The target is 4-carboxymuconolactone decarboxylase from Actinomycetes.

Target sequence: MNDRLALGLARQAELAGPDDRRRDTYARVARIAPDLPRLAIEFAWGDIHRRPGLDAARRELVVLGALIALGGVHAQIESHLDSALNAGLSPGELVEAIMQALPYAGFPRVFAAMDLACDVFERRGVVPARPPDMKE

Starting minibinder sequence: SFRARMYKLKKKAERTLLNVLPYALAIYPPVQGLGEEEKQAIIDDFMADNKKIYEKNLNAGDEEAFKKEARELTEEYARKLVKLAEKLYAALQ

Co-folded model of the target and the binder:
Amino acid sequence: MNDRLALGLARQAELAGPDDRRRDTYARVARIAPDLPRLAIEFAWGDIHRRPGLDAARRELVVLGALIALGGVHAQIESHLDSALNAGLSPGELVEAIMQALPYAGFPRVFAAMDLACDVFERRGVVPARPPDMKE
Amino acid sequence: SFRARMYKLKKKAERTLLNVLPYALAIYPPVQGLGEEEKQAIIDDFMADNKKIYEKNLNAGDEEAFKKEARELTEEYARKLVKLAEKLYAALQ
Repeated sequence: MNDRLALGLARQAELAGPDDRRRDTYARVARIAPDLPRLAIEFAWGDIHRRPGLDAARRELVVLGALIALGGVHAQIESHLDSALNAGLSPGELVEAIMQALPYAGFPRVFAAMDLACDVFERRGVVPARPPDMKE
Repeated sequence: SFRARMYKLKKKAERTLLNVLPYALAIYPPVQGLGEEEKQAIIDDFMADNKKIYEKNLNAGDEEAFKKEARELTEEYARKLVKLAEKLYAALQ
């Protein structure tokens, strides 16, 4: 039990952005349901995200696809866009990952995710590389 | 360059351990602000150990060994921070 928590904390801390709002949510929720944030850290980060066989960046792409398709989970999408950048994905790769969700999640959810990506990029002071103009 | 990448990895390990603390506090909210000297001692020990593995692997030219050892060190020290949070939480009961 203690080991799963420590391993989950270390994995999450490696990928969490500097202003990750999950801290505030976890603290609020822990006042009434302390096991929920603990289980989230242990299970999602300690047990699943740490599995060998797929690197952190690729795992974040799968997480983003699932969250975009779920819809309405803006705080989680925003947190995982930060985690994806910290895992080494570029802003341009994240734009392409969100574009890739379009055939399966639909325009409203993809536009919402792009809007969140804009917020994350602005907050971090980064921009996607300008796509090469094929006519240039 | 190799040296620039190694330094970046050293700094990443430092930030990672510092980032463990606020999440550990989030799941033990009443201990926030407690045990500051004990928290700092754990952080200082981590920084010294991380510097040792950084210099060793920099001299050996082994980036992958440093990544592995830094991850293991962070997990070891995350265990120490969790134990401290649990101790502080138990003392409030």

All structures and binding outcomes here are computed predictions, not measurements.

Y23→I/E75→K leaves the binder's predicted hold on the target looser than that of the starting design. Binder Y23 lies against target Q12, A16, D20, R23 and Y26, hydrogen-bonding to D20. Isoleucine keeps Q12 and Y26 but trades the rest for L9 and A13. On binder helix 4, K75 replaces a salt bridge to target R50 with a like-charge pairing. Either mutation could account for the loss.

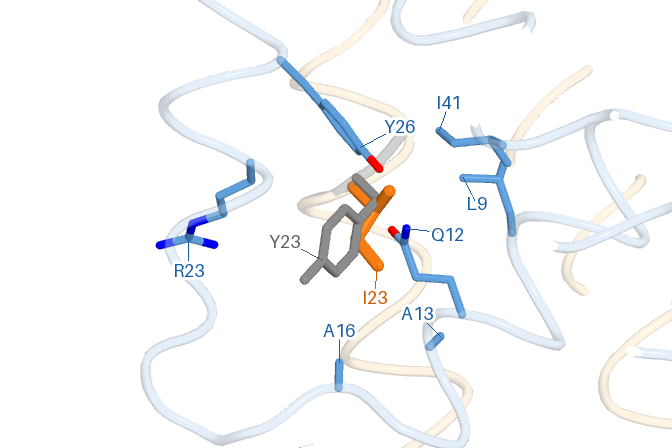
Y23→I near target Q12, R23 and Y26, with the old side chain gray, the new one orange and target residues blue. These views use one predicted model apiece and draw its polar contacts as dashes; only those that persist from model to model count as bonds in the text.

V82→L/E86→D leaves predicted binding unchanged. On helix 4, leucine retains valine's contacts with target L5 and A6 and also reaches L9, while the shorter aspartate gives up a hydrogen bond to target N2. The effects may cancel, or both may be small. The starting design remains the running best.

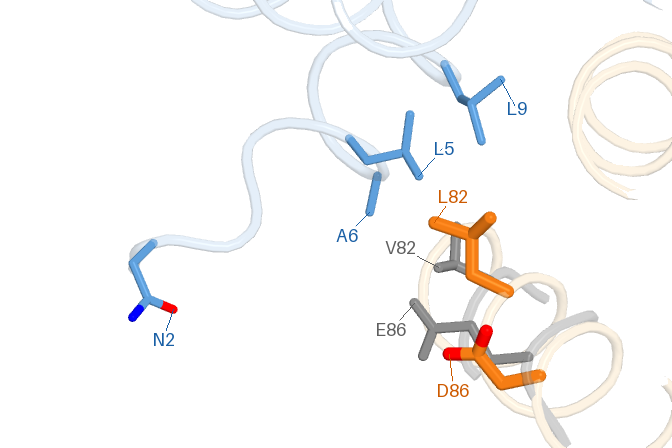
V82→L/E86→D beside target N2, L5, A6 and L9.

A24→F/A78→M greatly weakens modelled binding. Binder A24 grazes target L9, whereas F24 finds no steady partner. M78 extends from target A6 to L9 and A10, and binder helix 1 rearranges its contacts, with Y23 losing target A16. The added bulk may disturb how the helices sit, though neither mutation is tested alone.

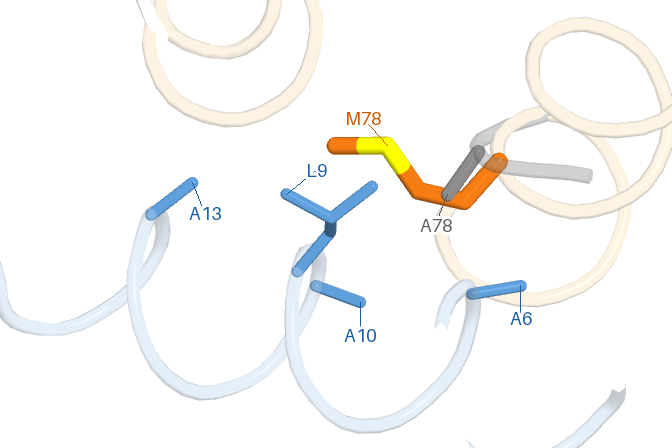
A78→M facing target A6, L9, A10 and A13.

Carrying P22→G/K87→E, the binder is improved in predicted binding. In helix 1, P22 rests on target R23, which glycine only brushes, and position 87 has no steady contact in either form. Binder I27 exchanges target P37 for Y26 and I41, while binder K12 loses its salt bridge to target E14. These contacts do not clearly explain the gain, although removing a proline may relax the helix. Both mutations enter the running best.

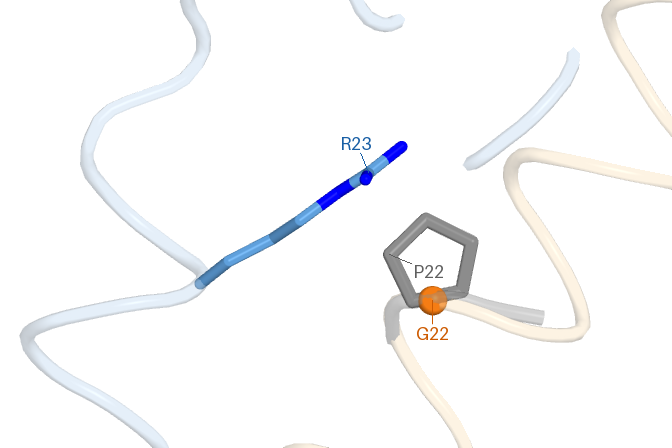
P22→G next to target R23.

The I27→E/T74→D variant is predicted to bind far less avidly than the running best. Binder I27 sits against target L5, Y26 and I41, a largely hydrophobic patch that glutamate leaves for a salt bridge and backbone hydrogen bond with R38. D74 loses threonine's faint contact with target A10. The new polar interactions probably cannot repay the lost nonpolar packing.

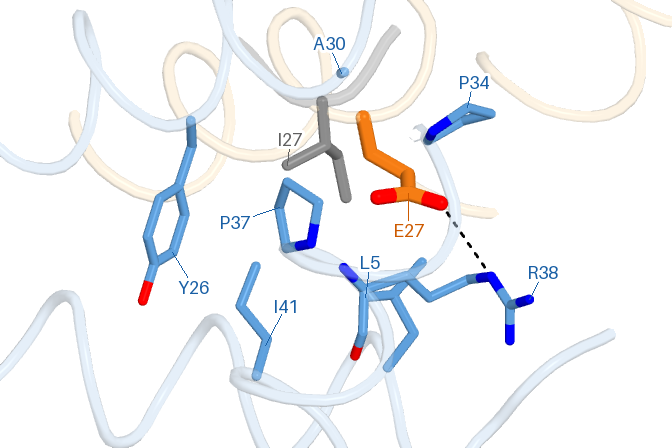
I27→E among target L5, Y26, P37, R38 and I41.

T16→Y/V20→Y makes the computed hold on the target much looser. Both helix 1 positions keep their partners, target A13 and E14 for position 16 and L9 and A13 for position 20, and both add A10. Elsewhere, binder Y23 loses target A16 and binder P29 loses target A30. Large rings over this alanine-rich surface may displace the rest of the binder.

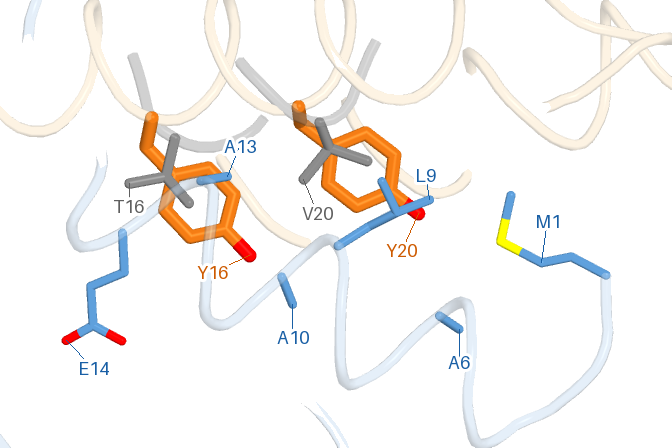
T16→Y/V20→Y along target L9, A10, A13 and E14.

T74→V/E75→G weakens predicted binding. Valine skims target A10 just as threonine does, but glycine removes both the packing against target L7 and the salt bridge to R50. Position 75 is therefore the likelier cause, and glycine may also destabilize helix 4.

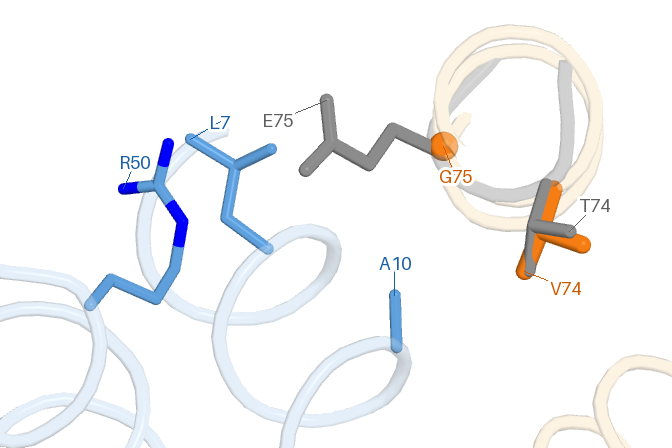
T74→V/E75→G with target L7, A10 and R50.

With L17→Y/Y23→F, the binder's expected binding is about the same as the running best's. Position 17 has no steady target contact before or after. F23 lacks the hydroxyl that bonds to target D20, yet its ring lies against Q12, A16, D20, R22, R23 and Y26, suggesting that the hydrogen bond is dispensable. The pair is not carried forward.

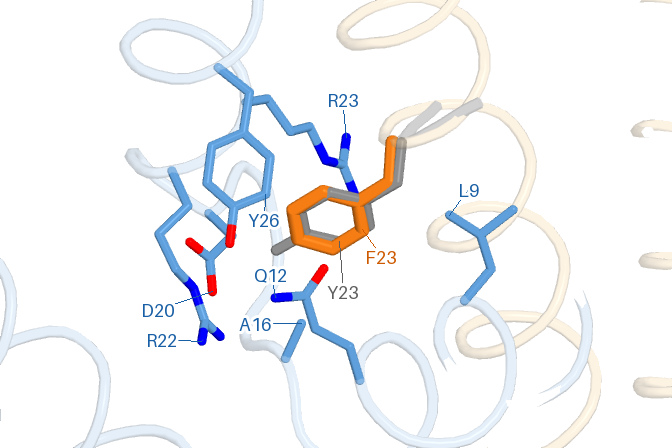
Y23→F amid target Q12, A16, D20, R22, R23 and Y26.

The R71→H/A78→F variant is expected to bind far less avidly than the running best. Binder R71 forms a salt bridge with target E14 despite lying near R11, and binder A78 meets target A6. The variant cannot be placed reliably on the target, so its contacts are unknown. A lost charge pair and a ring crowded into alanine's space are both plausible causes.

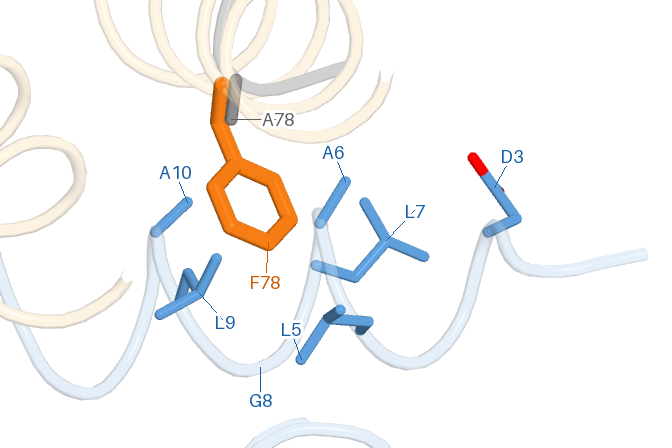
A78→F, laid onto the earlier design's pose, near target A6, L7, L9 and A10.

The V20→T/Y23→H change hurts predicted binding. Binder V20 nestles against target L9 and A13, which the more polar threonine only grazes. H23 hydrogen-bonds to target D20 and R23 but loses tyrosine's packing with L9, A16 and Y26. This face of helix 1 appears to need nonpolar coverage more than extra hydrogen bonds.

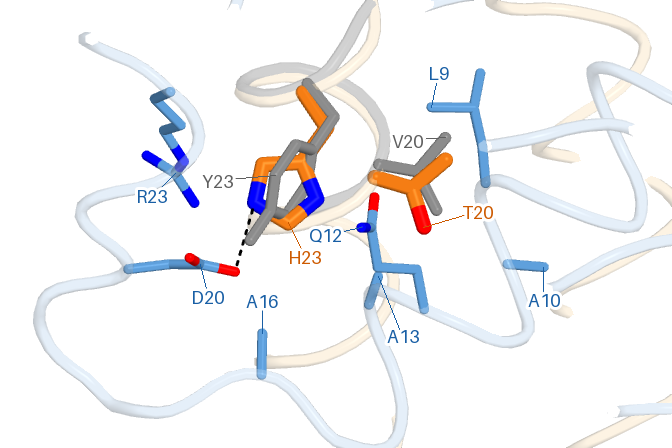
V20→T/Y23→H beside target L9, Q12, A13, D20 and R23.

A26→E/R71→L leaves the modelled grip much looser than the running best's. Binder E26 replaces alanine's packing against target R23 with a salt bridge and also touches target A27. L71 loses arginine's salt bridge to target E14 and scarcely reaches that residue. The lost bridge may matter more than the new one, or glutamate may be costly to bury here.

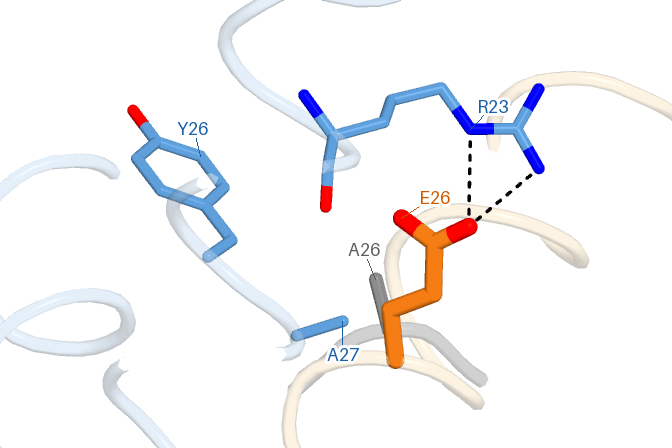
A26→E near target R23, Y26 and A27.

Y28→Q/A78→L sharply weakens computed binding. In the running best, loop residue Y28 only brushes target L5, while A78 sits against target A6. No reliable arrangement emerges for the variant, so its contacts cannot explain the result. Crowding at position 78 would fit the earlier enlargements, though Y28 might also support the binder's fold.

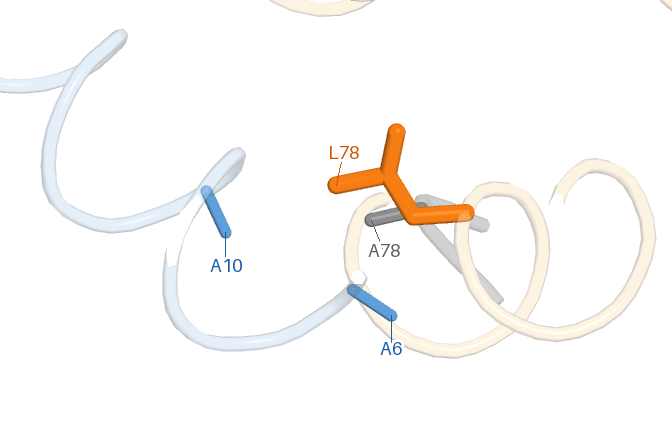
A78→L with target A6 and A10.

Carrying Y23→D/A78→F, the binder is severely impaired in predicted binding. D23 forms salt bridges with target R22 and R23 and a hydrogen bond to Q12, but the aromatic packing is gone. F78 reaches target L9 as well as A6, while binder V82 loses target L5. Both ring removal at 23 and bulk at 78 could contribute.

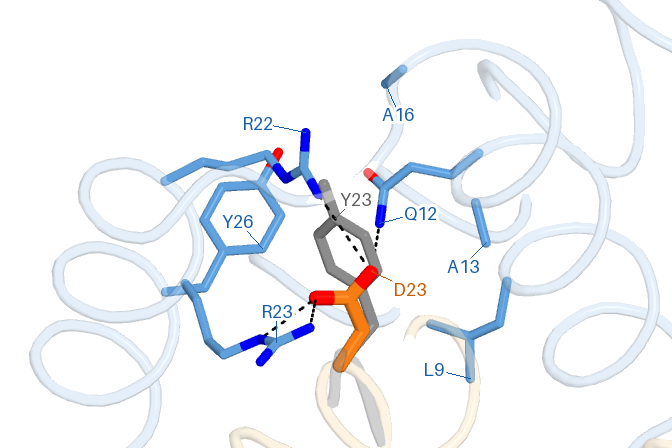
Y23→D among target Q12, R22, R23 and Y26.

The V20→I/D45→K variant is predicted to bind about as well as the running best. Isoleucine keeps target A13 and swaps L9 for A10, so position 20 seems to tolerate a slightly larger aliphatic group. Position 45, on helix 3, has no steady target contact with either charge. Neither mutation is kept.

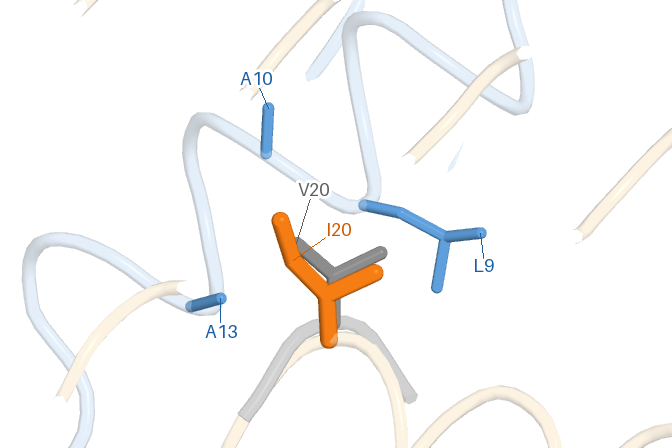
V20→I against target L9, A10 and A13.

The R15→Q/Y23→F change helps predicted binding. On helix 1, R15 has no steady partner, whereas glutamine rests on target loop residue P18. F23 preserves most of tyrosine's packing, and binder K12 gains a hydrogen bond to the backbone of target E14. Because Y23→F is neutral alongside L17→Y, Q15 may supply the advantage, but no variant isolates it. Both mutations join the running best.

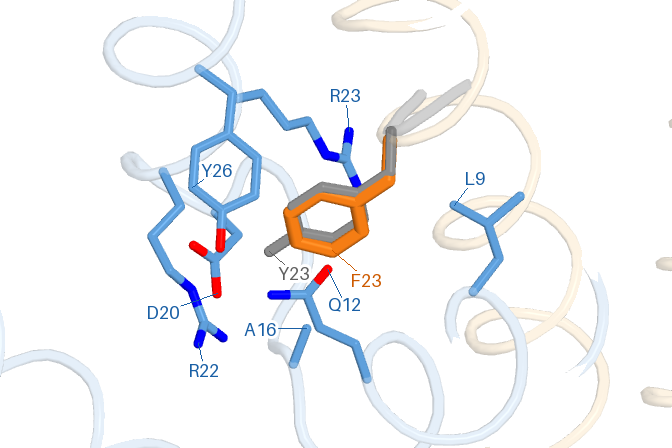
Y23→F surrounded by target Q12, A16, D20, R23 and Y26.

N19→M/E75→P leaves the expected hold far looser than the running best's. Binder N19 hydrogen-bonds to target R23 and to the backbone of A13 and A16, while methionine offers only packing against those alanines. P75 touches target L7 and A10 but loses the salt bridge to R50, and may distort helix 4. Either loss of polar anchoring could be costly.

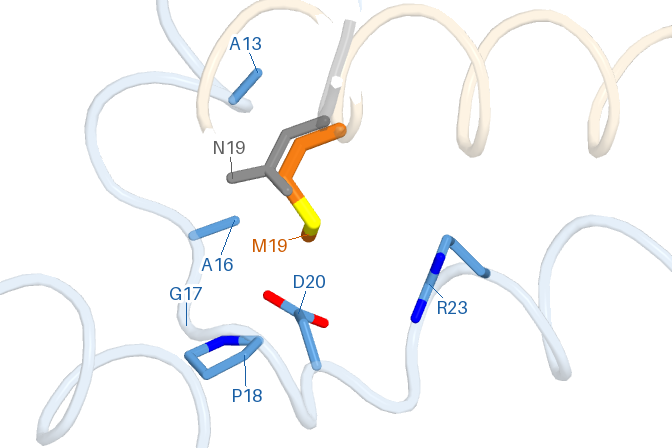
N19→M near target A13, A16, P18 and R23.

A78→M/V82→W greatly weakens predicted binding. M78 adds target A10 to its contact with A6, and W82 keeps target M1 but exchanges A6 for L5 and L9. Binder V20 meanwhile loses target L9. As in the other variants that enlarge position 78, extra volume on helix 4 probably prevents a close fit.

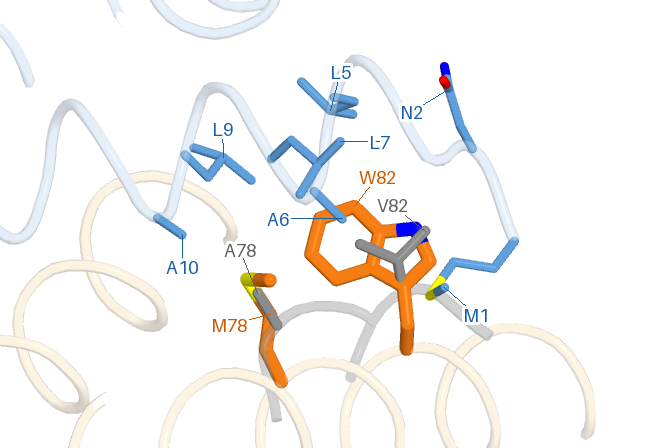
A78→M/V82→W along target M1, L5, A6, L9 and A10.

The best design overall carries R15→Q/P22→G/Y23→F/K87→E and is predicted to bind far better than the starting design, with a confidently modelled interface.

Final sequence: SFRARMYKLKKKAEQTLLNVLGFALAIYPPVQGLGEEEKQAIIDDFMADNKKIYEKNLNAGDEEAFKKEARELTEEYARKLVKLAEELYAALQ

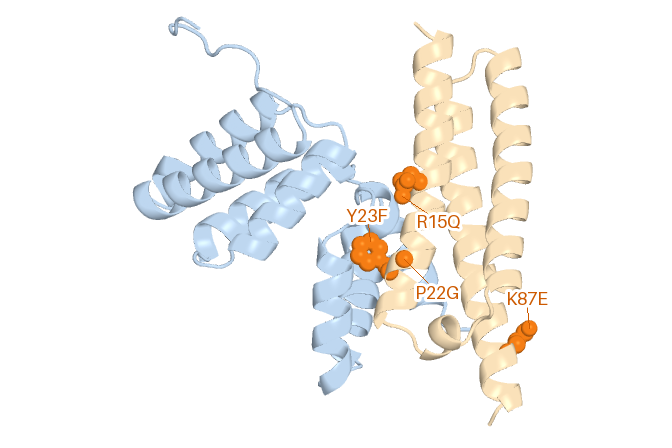
The final complex, with the target pale blue, the binder pale orange and side chains that differ from the start as orange spheres.

The predictions favor a binder whose helices 1 and 4 lie close against the target's alanine-rich N-terminal helix, although paired mutations make each positional preference an inference. On helix 1, they favor phenylalanine or tyrosine at 23, valine or isoleucine at 20, and a hydrophobic residue at 27 facing target Y26 and I41. Binder N19 supplies hydrogen bonds to the target backbone, and T16 and A26 provide compact packing. Q15 and G22 each belong to a favored pair, as does E87, which has no steady target contact.

On helix 4, the predictions favor alanine at 78 against target A6, with E75 paired to target R50 and R71 to target E14. Valine or leucine suits position 82. They disfavor every tested variant that enlarges A78, as well as those that put tyrosines at 16 and 20, remove either of those salt bridges, or trade nonpolar packing at 23, 26 or 27 for a new charge pair.